# Antibody Recognition of a Nucleotidyltransferase Domain-Containing Protein

The target, a bacterial nucleotidyltransferase domain-containing protein: MILKNLDPELINEIVQRLVNALKPEKIYLFGSHAYGQPNDDSDVDLLIVVEDTDIPNRKKADDGYHALSGLLLPAEIKVVKQAEFDKRSKWLNSIERVVSEKGKTLYVRYG

The starting antibody Fv: VH: QVQLVQSGAEVKKPGSSVKVSCKASGYTFKYFDMNWVRQAPGQGLEWMGRVITFVLDTDYAEKFKKRVTITADKSTSTAYMELSSLRSEDTAVYYCARLNFYYLAFDYWGQGTLVTVSS VL: EIVLTQSPDFQSVTPKEKVTITCSANSAVEELYWYQQKPDQSPKLWVHGTSTLESGVPSRFSGSGSGTDFTLTINSLEAEDAATYYCHHNDDYPVTFGGGTKVEIK

Predicted starting complex, target first:
Amino acid sequence: MILKNLDPELINEIVQRLVNALKPEKIYLFGSHAYGQPNDDSDVDLLIVVEDTDIPNRKKADDGYHALSGLLLPAEIKVVKQAEFDKRSKWLNSIERVVSEKGKTLYVRYG
Amino acid sequence: QVQLVQSGAEVKKPGSSVKVSCKASGYTFKYFDMNWVRQAPGQGLEWMGRVITFVLDTDYAEKFKKRVTITADKSTSTAYMELSSLRSEDTAVYYCARLNFYYLAFDYWGQGTLVTVSS
Amino acid sequence: EIVLTQSPDFQSVTPKEKVTITCSANSAVEELYWYQQKPDQSPKLWVHGTSTLESGVPSRFSGSGSGTDFTLTINSLEAEDAATYYCHHNDDYPVTFGGGTKVEIK
Repeated sequence: MILKNLDPELINEIVQRLVNALKPEKIYLFGSHAYGQPNDDSDVDLLIVVEDTDIPNRKKADDGYHALSGLLLPAEIKVVKQAEFDKRSKWLNSIERVVSEKGKTLYVRYG
Repeated sequence: QVQLVQSGAEVKKPGSSVKVSCKASGYTFKYFDMNWVRQAPGQGLEWMGRVITFVLDTDYAEKFKKRVTITADKSTSTAYMELSSLRSEDTAVYYCARLNFYYLAFDYWGQGTLVTVSS
Repeated sequence: EIVLTQSPDFQSVTPKEKVTITCSANSAVEELYWYQQKPDQSPKLWVHGTSTLESGVPSRFSGSGSGTDFTLTINSLEAEDAATYYCHHNDDYPVTFGGGTKVEIK
């Protein structure tokens, strides 16, 4: 299935699945779906901020991809811990900075 | 087309409880959190809490935490808000509202349920 | 808790005149939302993402602002614009609304 525009059903399902799997602090949408001109081949680019833990970011990202299994979705997931996000968003050449400045917030944790 | 249809108006005595229903249609119920917002006569909007319909977990505003219970039934696509130990100050219109994560806003609202608390 | 303070509480405005509604937050918010409510009706999402008009909202409306200070403007008031307008945020919980601004036709 080719995704042309973000369907409200799809984006809300993605958020619910990721929240349930990762218990994130924040989820950002970035890339062409947030501030570009998406096309049928555009990935849904997600940056997920999680609580600081000893679990490696790559392991959390794998859990995120697993949570989205069965969706016909070209998605890219990057997981970053809160402390890393706060630090790297100050760097001139980081994705965390781009996301903090131009990303679209899809989820904020209650609390 | 998205619809949120609430139960009818109620008149209650102080100290009793009320349970308001909100039946959703036109979308996949478990993908959108259901929120409850009230409005006292001539007053503004006040968020009470939500149910996370995907997992049926809840979050409540501190003001209501001891008196409110929000639930949902996935099989009927219906959310409920129960407020106990009613006082005259609880006289209000109670709304359900659907959260859309793309906007991070309440994009559809129920018609409202007037709850009147009087002796 | 993020507190949203709207101003003015009420304004009565001659048709075709400009209406300006302000919403101030006690701490910075990323995006602000506006709802329109007519008497005996549910609120309607009117502006999302600070400045994006919902489908069907006339172009005489505009939203602007950032940080702690936001505005909703009606450039030329029409009779059907008489309503109460609420600002809203979702930056943290509890989510809160401004106190409302009632707009009437003079």

Antibody residues carry the prefix H: (heavy) or L: (light), target residues carry none, and numbering is sequential along each chain. The site spanned a helix presenting Glu9, Asn12, Glu13, Gln16 and Asn20, strands bearing Lys26 and Lys104 to Val108, and a tail containing Tyr110. All structures and outcomes here were computed, not measured in a laboratory.

## Step 1

H:Tyr102Leu was predicted to make the starting antibody a tighter binder. In CDR-H3, the tyrosine had lain against Lys104 and made a backbone hydrogen bond to it. Leucine instead settled against Leu3, Leu6, Pro8 and Ile11, a nonpolar patch that probably suited a compact aliphatic side chain. The mutation was kept.

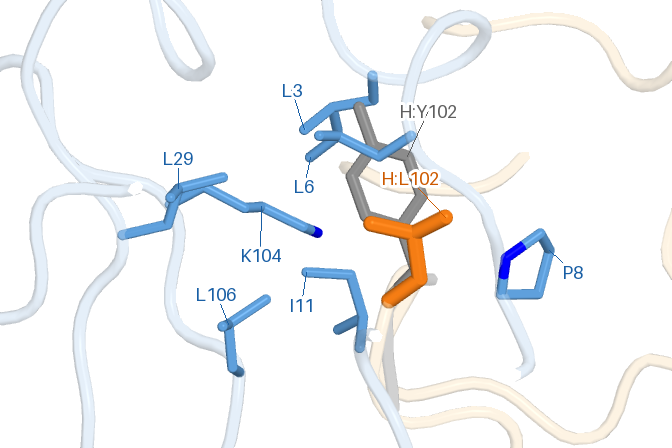
H:Tyr102Leu with Leu3, Leu6, Pro8, Ile11 and Lys104, showing the old side chain in gray, the new in orange and target residues in blue. The close-ups each come from a single predicted structure, whose polar contacts are dashed; some don't hold up in repeat predictions, and the text doesn't count them.

## Step 2

The computed verdict on H:Thr28Arg/H:Leu102Phe/L:Val95Phe was much weaker binding than the best design so far. H:Thr28 had hydrogen-bonded to Glu9 and H:Leu102 had covered the nonpolar patch, while L:Val95 had lacked a consistent partner. The variant could not be placed reliably on the target, leaving the cause unresolved, and was discarded.

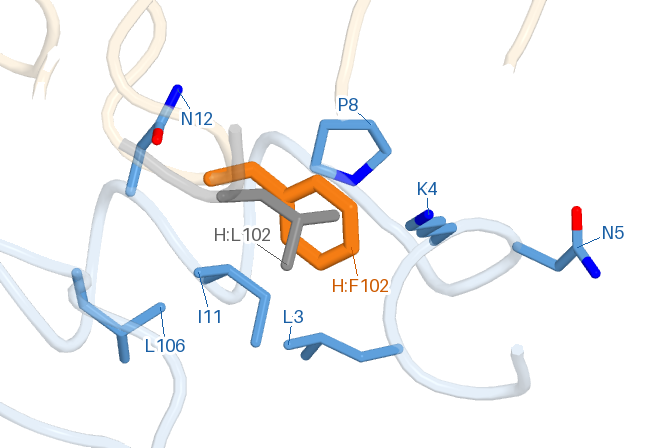
H:Leu102Phe with Leu3, Pro8, Ile11 and Leu106.

## Step 3

Next came H:Phe54Tyr/H:Val55Thr/H:Asp57Lys, which scarcely changed predicted binding. In CDR-H2, tyrosine retained the phenylalanine's contacts with Gln16 and Asn20 but lost Arg17. Threonine only grazed Asn20, where valine had packed, and neither residue at H:57 engaged the target steadily. Contacts gained elsewhere, with Leu3 and Tyr28, brought no net benefit, and the set was dropped.

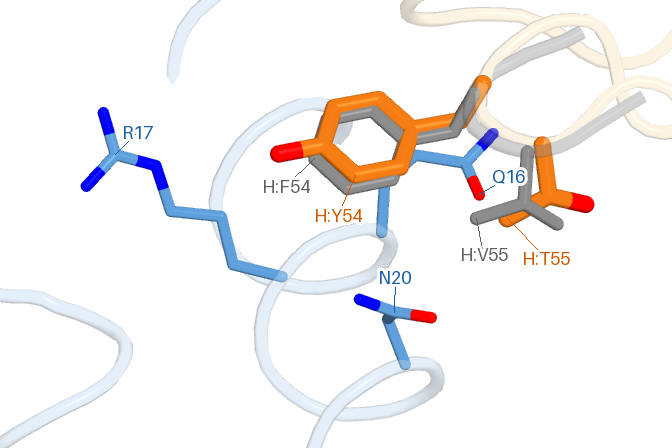
H:Phe54Tyr/H:Val55Thr with Gln16, Arg17 and Asn20.

## Step 4

Under H:Phe101His/H:Leu104Phe/L:Glu30Lys, predicted affinity rose, and all three were carried forward. H:His101 preserved the old ring's packing against Asn12 and Val15 while adding hydrogen bonds to Gln16 and the Leu106 backbone, which a phenyl ring cannot make. H:Phe104 stretched along the strand from Thr105 to Val108, whereas leucine had reached only Thr105.

In CDR-L1, glutamate's salt bridge with Lys26 and hydrogen bond to Thr105 were lost. Lysine instead lay against Tyr28 and Ser100 and bonded to the Gly103 backbone, while L:Glu31 took over Thr105. Broader strand coverage and better polar pairing may both have helped, but no mutation was tested alone.

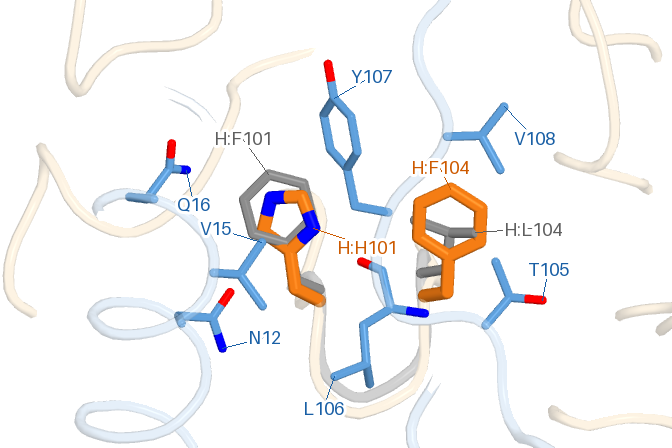
H:Phe101His/H:Leu104Phe with Asn12, Val15, Gln16 and Thr105 to Val108.

## Step 5

The H:Val55Thr/H:Leu102Tyr/H:Phe104Gln variant's modelled grip was far looser than before. Threonine still met Asn20, but tyrosine returned to Lys104, retaining only Ile11 of the nonpolar patch. Glutamine touched Leu106 and hydrogen-bonded to its backbone, giving up the ring's other strand contacts. Lost hydrophobic packing plausibly outweighed new salt bridges elsewhere, to Lys23 and Lys104. The set was rejected.

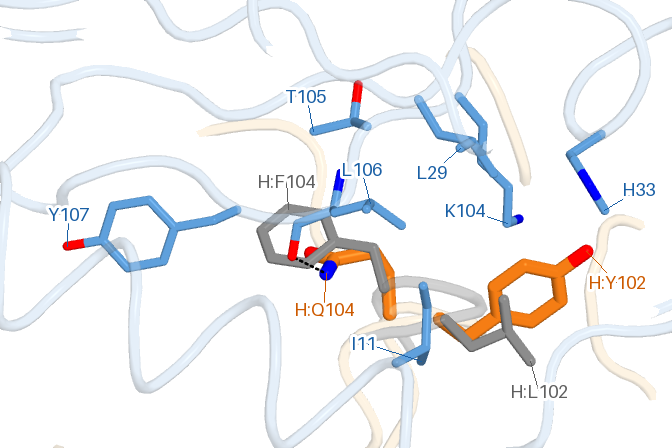
H:Leu102Tyr/H:Phe104Gln with Ile11 and Lys104 to Tyr107.

## Step 6

H:Asn100Pro/H:Leu102Tyr/H:Phe104Gln was predicted to give a far looser binder than the best design so far, and was abandoned. The original residues had engaged Asn12, the nonpolar patch and the strand, respectively. Proline cannot reproduce asparagine's side-chain hydrogen bonding, but no dependable complex emerged, and its effect could not be separated from those of its companions.

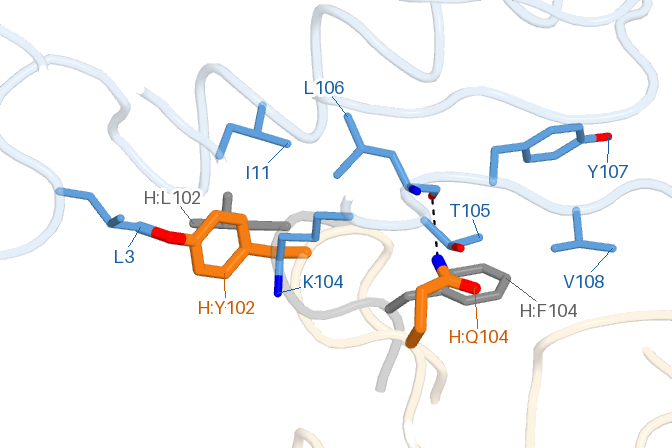
H:Leu102Tyr/H:Phe104Gln with Leu3, Ile11 and Lys104 to Val108.

## Step 7

For H:Val55Thr alone, the computed verdict was steady binding. These similarly shaped, branched residues both rested against Asn20, and valine stayed. The loss in step 5 therefore probably arose from its CDR-H3 mutations.

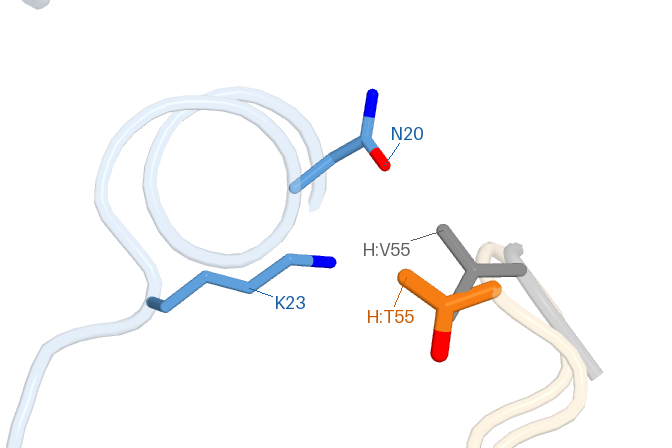
H:Val55Thr with Asn20 and Lys23.

## Step 8

Then came H:Asp33Thr/H:Asn100Tyr/H:Leu102Arg/L:Glu31Ser, which badly hurt predicted binding. H:Asp33, H:Asn100 and L:Glu31 had hydrogen-bonded to Gln16, Asn12 and Thr105, respectively. Disturbing those bonds or bringing a charge to the nonpolar patch could have been costly, but the variant's position was too uncertain to tell. None was kept.

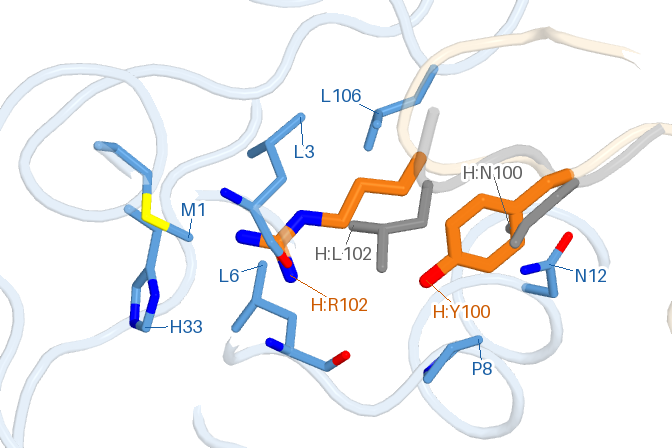
H:Leu102Arg/H:Asn100Tyr overlaid on the earlier design's pose, with Leu3, Leu6, Pro8 and Asn12.

## Step 9

Under H:Phe32Leu/H:Asp59Asn/H:Leu99Phe/H:Leu102Asp, expected affinity fell sharply. H:Phe32 had lain against Glu9 and Asn12, H:Asp59 had met Tyr110, and H:Leu99 had brushed Asn12. Aspartate is costly to strip of water and probably suited the nonpolar patch poorly, although there was no trustworthy structure to confirm this or clear the other mutations. The set was discarded.

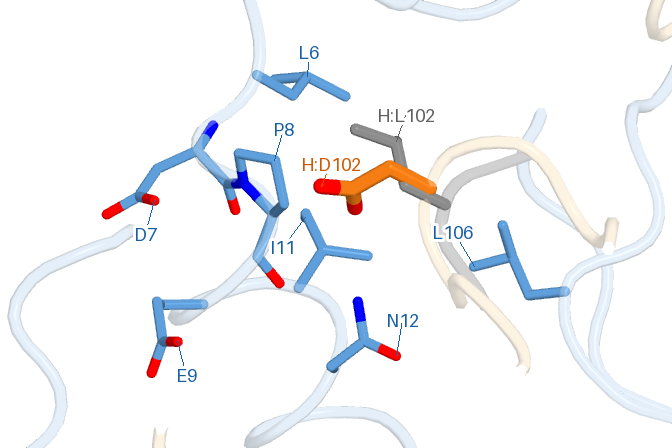
H:Leu102Asp overlaid on the earlier design's pose, with Leu6, Pro8 and Ile11.

## Step 10

The modelled grip of H:Phe54Tyr/L:Asp91Gly/L:Asp92Glu/L:Val95Pro was tighter than before, making it the best design so far. H:Tyr54 kept phenylalanine's contacts with Gln16, Arg17 and Asn20. In CDR-L3, glycine skimmed Lys26 and Val108 as aspartate had, the longer glutamate just reached Val108 and Tyr110, and proline replaced valine against Tyr110. Elsewhere, L:Glu31 gained packing against Thr105. These small differences did not clearly explain the gain.

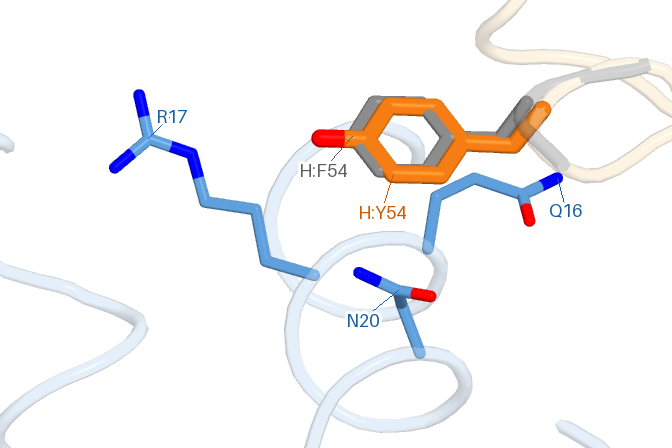
H:Phe54Tyr with Gln16, Arg17 and Asn20.

## Step 11

H:Tyr31Trp left predicted binding neither tighter nor looser. In CDR-H1, the larger ring stayed against Asn12 and Glu13 and extended onto Gln16, but the hydrogen bond to Glu13 disappeared, as did H:Tyr54's contact with Arg17. Gains and losses may have cancelled, and tyrosine was retained.

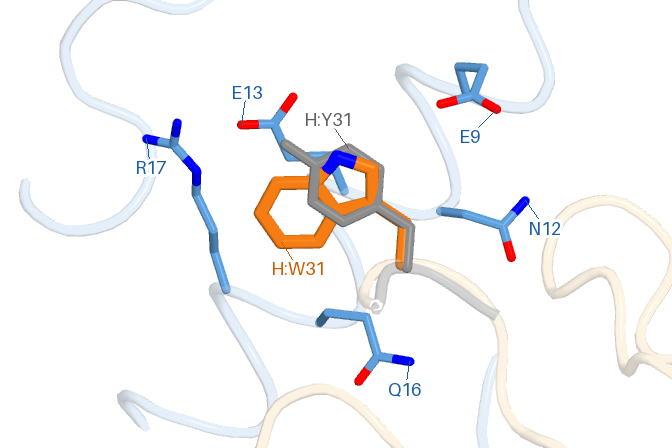
H:Tyr31Trp with Asn12, Glu13, Gln16 and Arg17.

## Step 12

The computed verdict on H:Tyr31Phe/H:Arg50Leu/L:Pro95Lys was essentially unchanged binding. Phenylalanine packed like tyrosine, without the hydrogen bond to Glu13. The other replacements both let go of Tyr110, and arginine's bond to the Val108 backbone vanished. H:Trp47 also lost Tyr110, but H:Ile52 and H:Asp57 picked it up, suggesting that the tail could accept alternative partners. The set was not adopted.

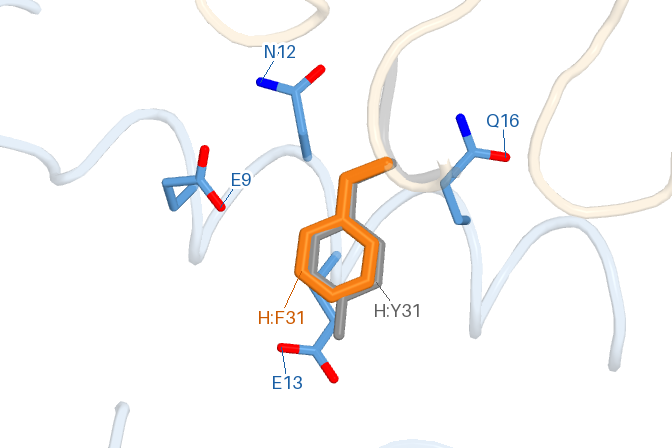
H:Tyr31Phe with Glu9, Asn12, Glu13 and Gln16.

## Step 13

H:Tyr27Asn followed and made little difference to predicted binding. Tyrosine had only brushed Glu9, and asparagine found no lasting partner. Neighbouring H:Thr28 lost its hydrogen bonds to Glu9, perhaps offset by new contacts with Gln16 and Gly111 elsewhere. Tyrosine stayed.

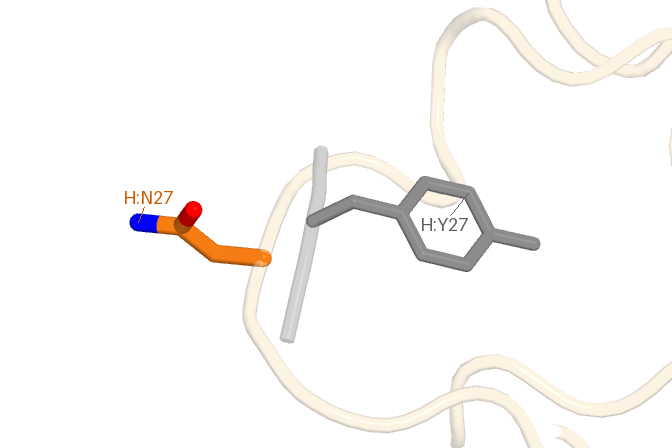
H:Tyr27Asn, with the old binder overlaid on the new pose and no target residue near enough to draw.

## Step 14

Under the reversion L:Pro95Val, modelled affinity held steady. Either small nonpolar residue could lie against Tyr110. Proline remained, although it was apparently not needed for the gain in step 10.

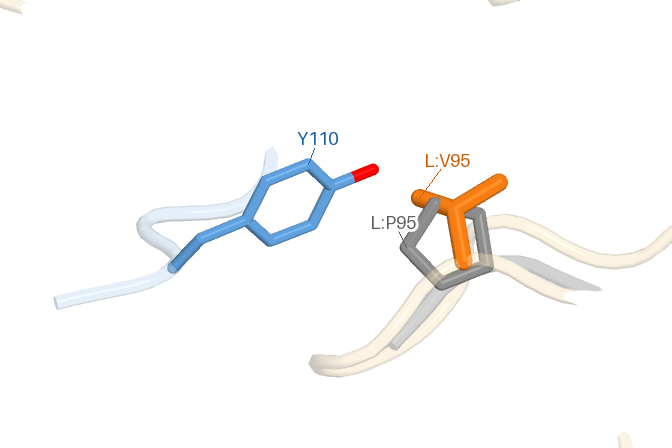
L:Pro95Val with Tyr110.

## Step 15

The H:Ile52Leu variant's predicted grip was about as tight as before. Isoleucine had lightly touched Gln16 and Tyr107, whereas leucine grazed only Tyr107. H:His101 also lost its hydrogen bond to Gln16, suggesting that this bond alone was not decisive. The mutation was not kept.

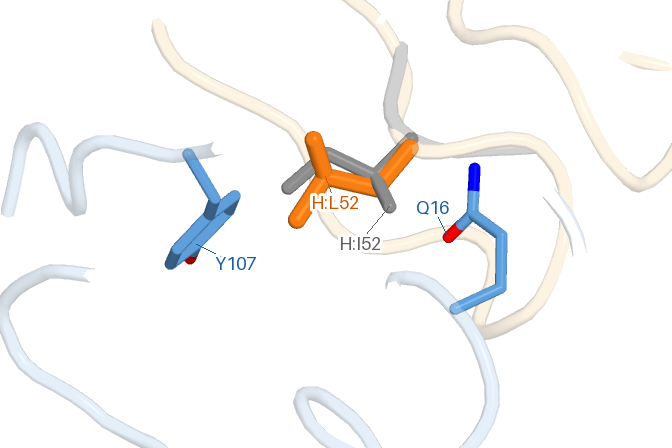
H:Ile52Leu with Gln16 and Tyr107.

## The final design and the target's preferences

The best design overall came from step 10: VH: QVQLVQSGAEVKKPGSSVKVSCKASGYTFKYFDMNWVRQAPGQGLEWMGRVITYVLDTDYAEKFKKRVTITADKSTSTAYMELSSLRSEDTAVYYCARLNHLYFAFDYWGQGTLVTVSS VL: EIVLTQSPDFQSVTPKEKVTITCSANSAVKELYWYQQKPDQSPKLWVHGTSTLESGVPSRFSGSGSGTDFTLTINSLEAEDAATYYCHHNGEYPPTFGGGTKVEIK

It combined the mutations of steps 1, 4 and 10 and was predicted to bind far better than the starting antibody, through a confidently modelled interface.

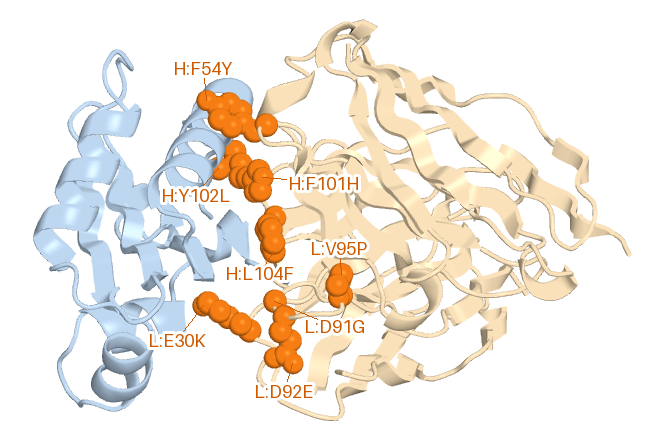
The whole final complex, with the target in pale blue, the binder in pale orange and side chains changed from the start as orange spheres.

The predictions favored a CDR-H3 that bridged helix and strand. The clearest preference was for leucine at H:102, against Leu6, Pro8 and Ile11. An aromatic ring at H:104 along Thr105 to Val108, a hydrogen-bonding histidine at H:101 and lysine at L:30 were favored as a group. So were H:Tyr54 and the CDR-L3 mutations, for less evident reasons. Polar H:Asp33, H:Asn100 and L:Glu31 supplied hydrogen bonds to Gln16, Asn12 and Thr105.

The periphery was more tolerant, accepting other aromatics at H:31, threonine at H:55 and different partners for Tyr110. The combinations to avoid were those placing aromatic or charged residues at H:102, including those with glutamine at H:104. Each was predicted to bind far more weakly, though each also carried other mutations.